# Editing a minibinder against a VbhA antitoxin domain

The starting design is a 75-residue minibinder that sets a helix and several strands against a largely helical site on its target, an antitoxin VbhA domain-containing protein from Mesorhizobium. All structures and binding outcomes here are computed predictions, not measurements.

Target sequence: MMGKQLQQRYMRVTDEKSSFLRDVCKTLRREYGYPAGSEQAMGIANEILALFESGLTDEESLLDAYRRGKV

Starting design: ESLLELIKRLLAYSSSNRKLMFVESDNEENEIAILLNKVYQSGDRSIYEGYVRRGKREFRYEVIKEGDKVSMRRL

In the binder's first helix, Arg9, Leu10 and Tyr13 gather around target Met42. Its first strand runs along target Ala45, Asn46 and Leu49, and the following loop offers Asp26 and Glu31 to a basic patch of target Arg22, Lys26, Arg29 and Arg30. Later strands cover target Tyr10 through Thr14. Each mutant is made from, and compared with, the current lead, which is initially this design.

## R18N and E31N

The calculation disfavors R18N with E31N. In the current lead, binder Arg18 hydrogen-bonds to target Gln8, and Glu31 forms salt bridges with target Arg22 and Lys26. Neutral asparagine cannot replace that charge pairing, a plausible cost, although the mutant cannot be placed reliably enough to read its contacts.

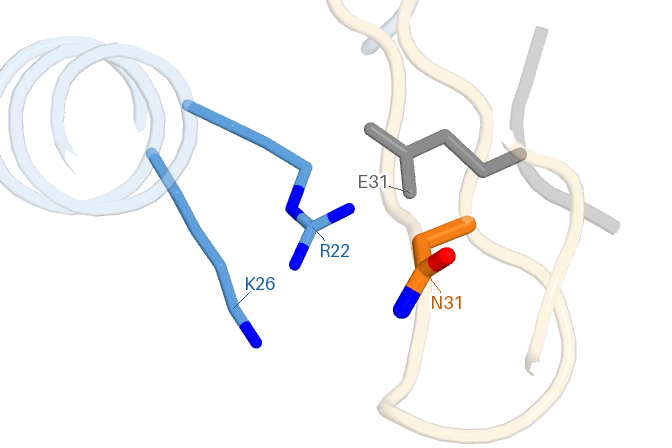
E31N beside target Arg22 and Lys26, with the old side chain gray, the new one orange and target residues blue. Only one of the repeated predictions is pictured each time, with dashes for its possible hydrogen bonds; the text counts only contacts that most of the models share.

## R9F, L10K and E49N

This mutant, carrying R9F, L10K and E49N, is expected to be a weaker binder. Its placement is uncertain. Phenylalanine cannot reproduce binder Arg9's bonds to target Glu39 and the Gly37 backbone, while lysine puts a charge where Leu10 meets nonpolar target Met42. Either could matter, whereas binder Glu49 only grazes target Tyr10.

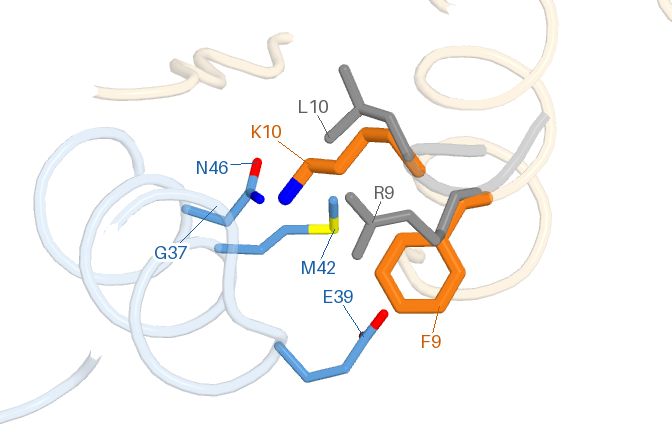
R9F and L10K laid onto the current lead's pose, near target Gly37, Glu39 and Met42.

## R18S, D26L and N37R

Together, R18S, D26L and N37R are disfavored by the calculation. Binder Asp26 pairs with target Arg29 and Arg30, an attraction leucine cannot supply. The other edits alter residues touching target Gln8 and Tyr10, and without a dependable model the loss cannot be assigned.

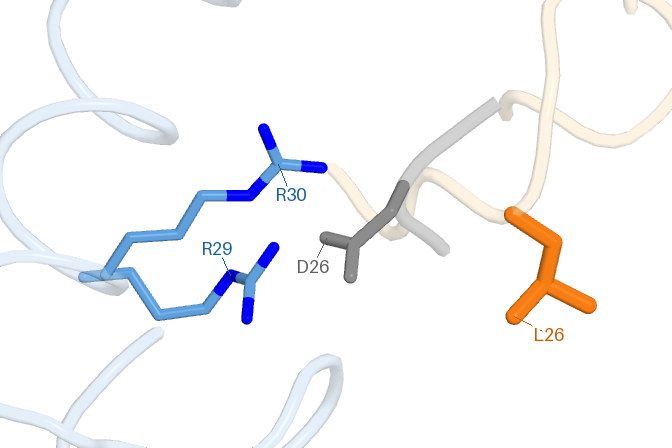
D26L beside target Arg29 and Arg30.

## I34L and Y51D

Weaker binding is expected from I34L with Y51D. Binder Ile34 hardly reaches the target, but Tyr51 lies against target Arg12 and Val13. A small, charged aspartate may cover that surface poorly, though the new arrangement is unresolved.

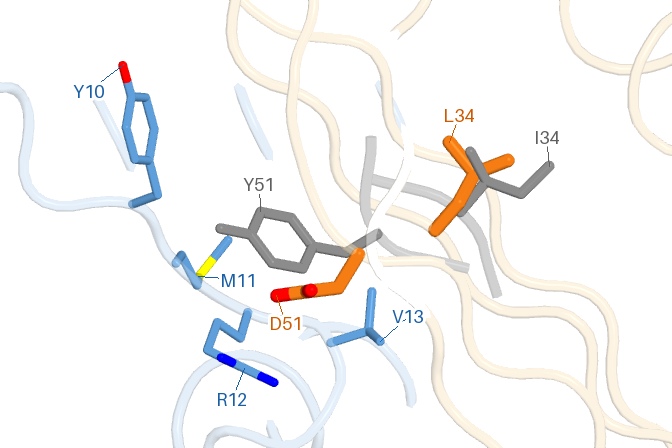
Y51D and I34L laid onto the current lead's pose, near target Tyr10 through Val13.

## K19H, F22M and E24S

The combination of K19H, F22M and E24S is disfavored by the calculation. Binder Lys19 forms a salt bridge with target Glu53, while Phe22 and Glu24 both touch target Gly37. The edits give up charges and a phenyl ring at once, and no trustworthy complex emerges to separate their effects.

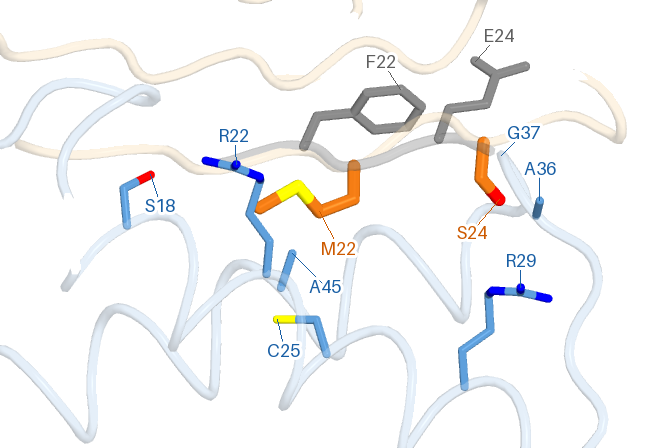
F22M and E24S laid onto the current lead's pose, near target Arg22, Cys25, Arg29 and Gly37.

## K19E, I34F and E49L

With K19E, I34F and E49L, the design is expected to bind more weakly. Binder positions 34 and 49 are peripheral, whereas K19E reverses the charge facing target Glu53. Repulsion is a reasonable inference, but the mutant's position is too uncertain to confirm it.

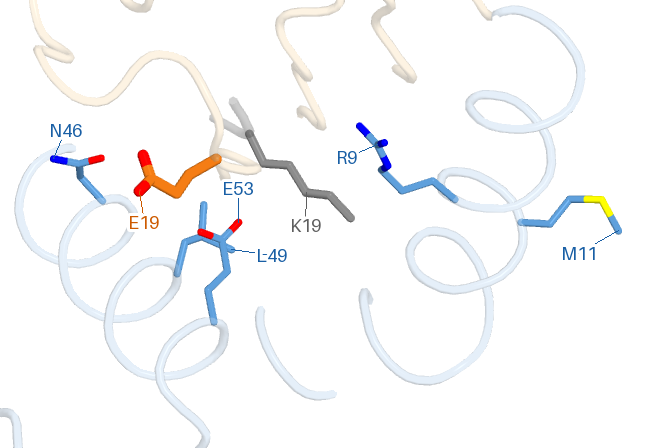
K19E near target Asn46, Leu49 and Glu53.

## L35W, N37I and V39I

The calculation is essentially indifferent to L35W, N37I and V39I, so they are not kept. Binder Leu35 touches target Met11 and Arg12; the larger tryptophan instead reaches target Leu21 and Leu49 and hydrogen-bonds to Ser18. Binder Ile37 stays against target Tyr10, but Ile39 has no steady partner, and binder Tyr51 and Arg53 lose contact with target Val13. Gains and losses may cancel.

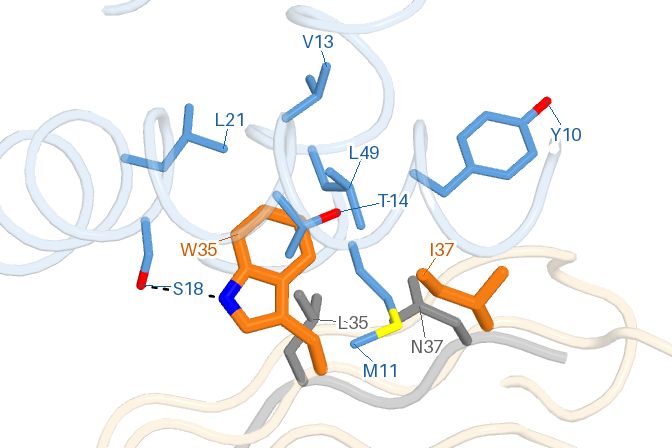
L35W and N37I among target Tyr10, Met11, Ser18, Leu21 and Leu49.

## S25K and D26Y

Pairing S25K with D26Y is expected to give a weaker binder. The binder's loop loses the aspartate that bridges to target Arg29 and Arg30 and gains a lysine near target Lys26. No reliable placement is found, but a more positive loop probably suits this basic patch poorly.

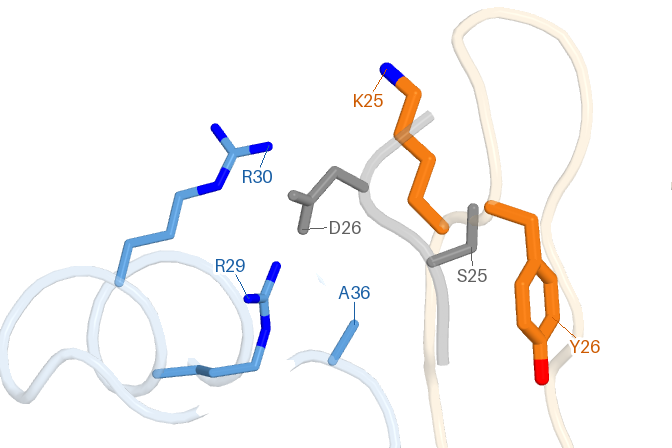
S25K and D26Y near target Arg29, Arg30 and Ala36.

## L20F, S25K and D26R

The calculation disfavors L20F, S25K and D26R. Binder Leu20 only brushes target Asn46 and Leu49, while D26R turns the partner of target Arg29 and Arg30 into a like charge. Repulsion may contribute, although the new contacts cannot be established.

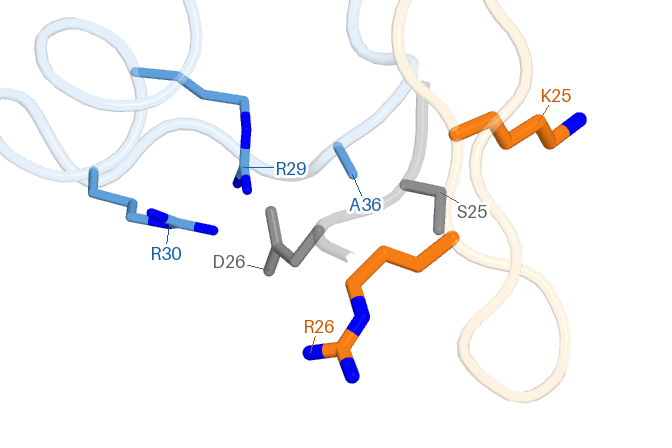
D26R and S25K laid onto the current lead's pose, near target Arg29, Arg30 and Ala36.

## R18N, A33M and Y51L

The mutant with R18N, A33M and Y51L is favored by the calculation and becomes the current lead. Binder Met33, longer than alanine, reaches target Ser18. Binder Asn18 gives up the bond to target Gln8, and Leu51 merely skims target Thr14.

Elsewhere, binder Met21, Val23 and Ser25 gain contacts with target Leu21, Cys25 and Lys26, respectively, while some contacts with target Met11, Arg30 and Leu49 disappear. A closer fit along the target helix bearing Ser18 may explain the gain, but no single edit can be credited.

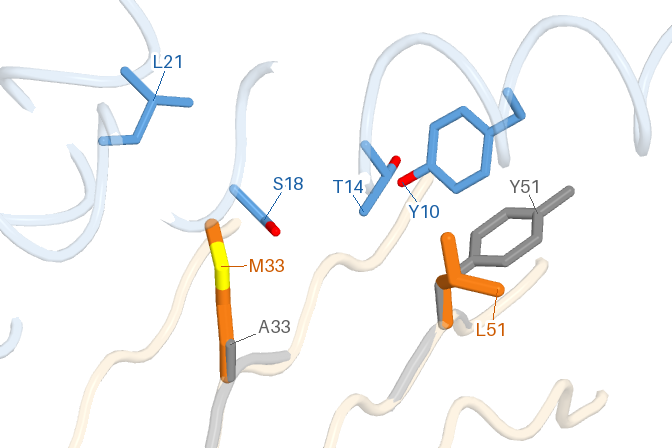
Y51L and A33M near target Thr14, Ser18 and Leu21, with the old binder laid onto the new pose.

## L10F and E49R

L10F with E49R is expected to weaken binding. Binder Leu10 rests against target Met42, where a rigid ring may fit less well. Binder Glu49 has no lasting target contact, but with the complex unresolved, its charge reversal cannot be dismissed.

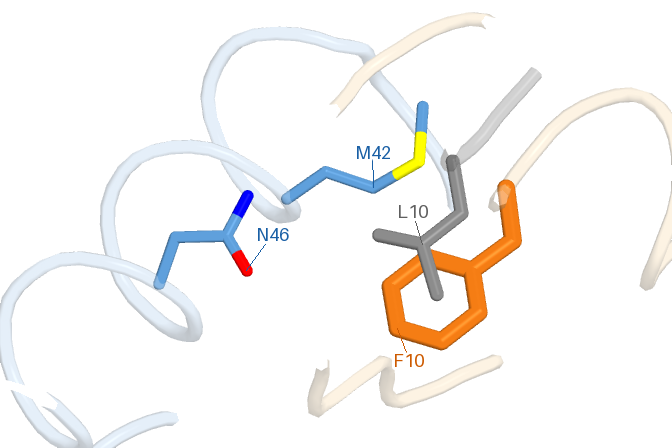
L10F beside target Met42 and Asn46.

## M21S, V23I and L51N

The calculation strongly disfavors M21S, V23I and L51N. In the current lead, binder Met21 lies against target Leu21, Ala45 and Leu49, and Val23 meets target Arg22 and Cys25; binder Leu51 is marginal. Small, polar serine would probably leave the nonpolar patch poorly covered, though there is no dependable structure to check.

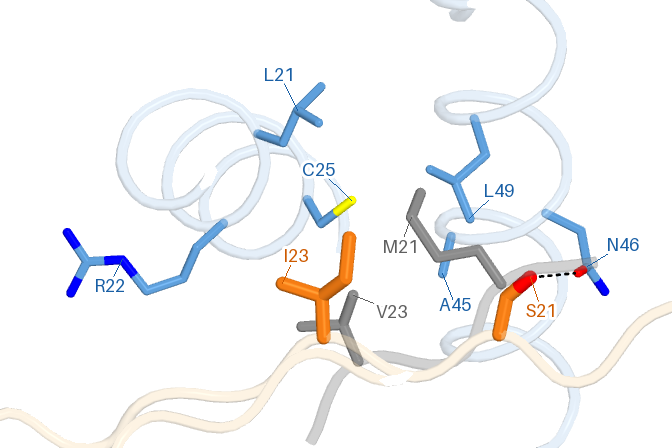
M21S and V23I among target Leu21, Arg22, Cys25, Ala45 and Leu49.

## K19L and R53K

A much stronger binder is expected from K19L with R53K, and this mutant becomes the current lead. Binder Lys19 touched target Glu53, whereas Leu19 only grazes target Asn46 and Leu49. Binder Lys53 keeps the arginine's salt bridge to target Asp15 and hydrogen bond to Ser18.

These local contacts explain little, but the binder also shifts. Its Asn18 now hydrogen-bonds to target Glu53, and its Leu20 settles against target Ala45. Binder Met21 leaves target Leu21 and Ala45, and binder Arg9 leaves target Met42. The benefit may come from this reseating, which either edit or both could cause.

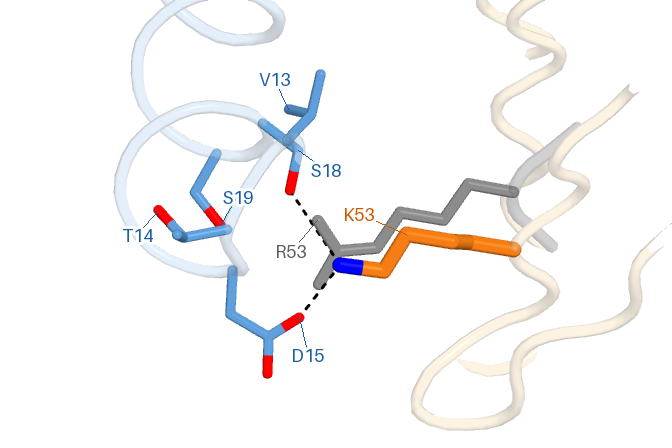
R53K near target Asp15, Ser18 and Ser19.

## L20F, E24M and E58L

L20F, E24M and E58L together are heavily disfavored by the calculation. In the current lead, binder Leu20 fits against target Ala45 and Leu49, and Glu24 forms a salt bridge with target Arg29. The mutant has no reliable placement. Crowding or the lost charge pair may outweigh any relief from removing binder Glu58 near the similarly charged target Asp15.

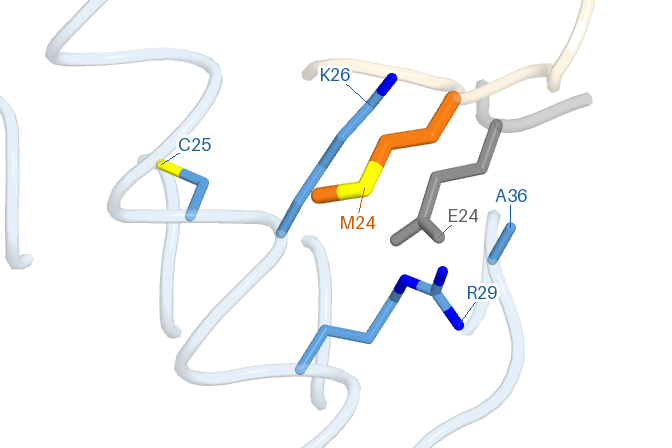
E24M among target Cys25, Lys26, Arg29 and Ala36.

## L20Y and E24W

Far weaker binding is expected with L20Y and E24W. Binder Leu20 makes a backbone hydrogen bond to target Asn46, and Glu24 nestles among target Lys26, Arg29 and Ala36. Large rings may disturb both sites, and tryptophan cannot form the salt bridge, but the resulting geometry is uncertain.

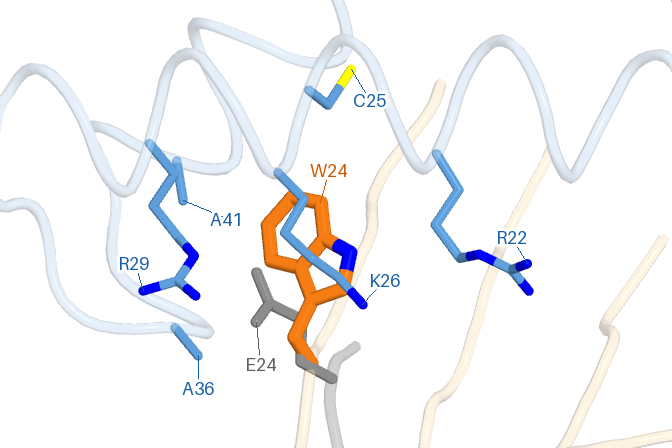
E24W near target Lys26, Arg29 and Ala36.

## L19R, L20M and F22D

The calculation strongly disfavors L19R, L20M and F22D. The binder shifts, with Arg19 remaining peripheral and Met20 keeping the backbone bond to target Asn46. Binder Phe22 covered target Leu21, Arg22 and Cys25; aspartate retains only Arg22, through a salt bridge. Binder Leu35 also loses target Met11, and Asn37 its bond to target Gln7. New polar contacts apparently fail to repay these losses.

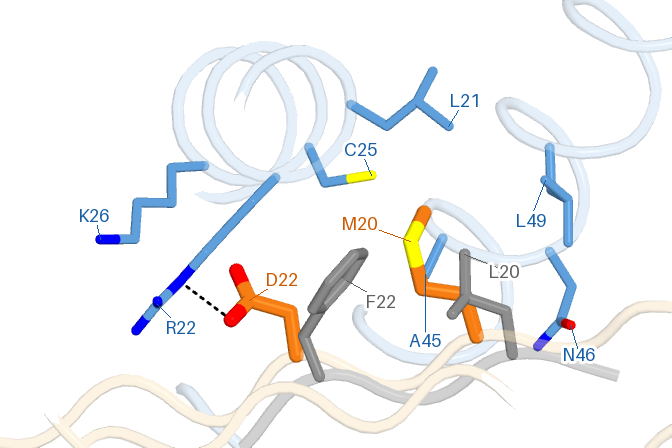
L20M and F22D among target Leu21, Arg22, Cys25, Ala45 and Asn46.

## L19Y, M21R and E24L

The mutant bearing L19Y, M21R and E24L is expected to be a much weaker binder. Binder Leu19 makes little contact, but M21R charges a residue lying against target Met42, and E24L removes the acid paired with target Arg29. Both are plausible costs, though the complex cannot be modelled with confidence.

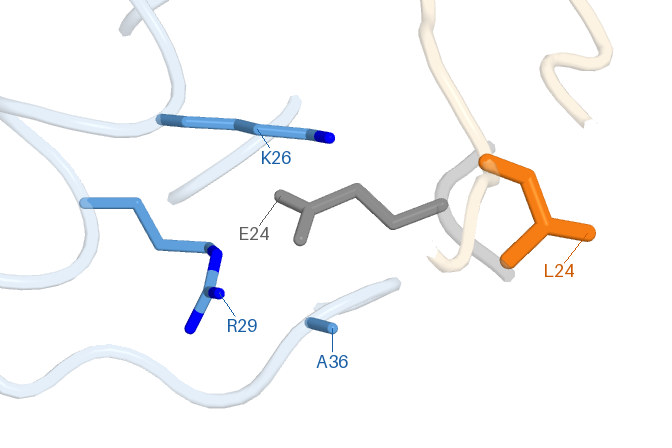
E24L laid onto the current lead's pose, near target Lys26, Arg29 and Ala36.

## N18R, L19Y and L51Y

Combining N18R, L19Y and L51Y is sharply disfavored by the calculation. Binder Arg18 forms a salt bridge with target Glu53 in place of asparagine's hydrogen bond, and neither tyrosine finds a firm partner. Elsewhere, binder Asn37 loses its hold on target Gln7. These modest changes do not readily explain so large a drop.

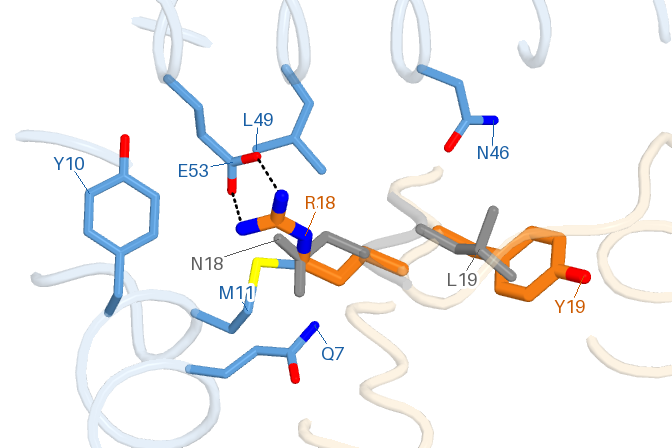
N18R and L19Y with target Gln7, Asn46, Leu49 and Glu53.

## The design with R18N, K19L, A33M, Y51L and R53K

The best design overall carries R18N, K19L, A33M, Y51L and R53K. Its interface is confidently predicted, and it is expected to bind much more strongly than the starting design.

Final sequence: ESLLELIKRLLAYSSSNNLLMFVESDNEENEIMILLNKVYQSGDRSIYEGLVKRGKREFRYEVIKEGDKVSMRRL

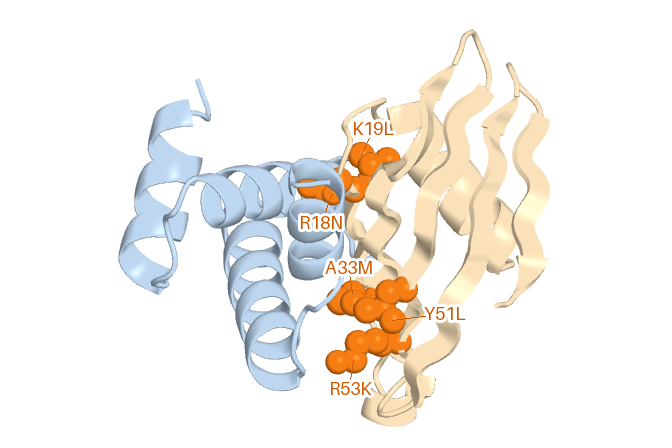
The final complex, with the target pale blue, the binder pale orange and side chains that differ from the start as orange spheres.

## What this target wants from a binder

The predictions favor a nonpolar center. Binder Leu10, Tyr13 and Met21 surround target Met42, Leu20 meets target Ala45 and Leu49, and Phe22 covers target Leu21 and Cys25. Binder Met33 and Leu35 extend this surface to target Ser18 and Met11.

Around it, they favor complementary polar groups: acids at binder positions 24 and 31 for target Arg22, Lys26 and Arg29, a base at binder position 53 for target Asp15, and asparagines at binder positions 18 and 37 for target Glu53 and Gln7.

Because edits always come in groups, these preferences are inferences. The predictions argue against removing the binder's loop acids, placing aromatic rings at its positions 10 or 20, or putting polar or charged side chains at 10, 21 or 22. They also caution against pursuing an extra salt bridge at the expense of the surrounding fit.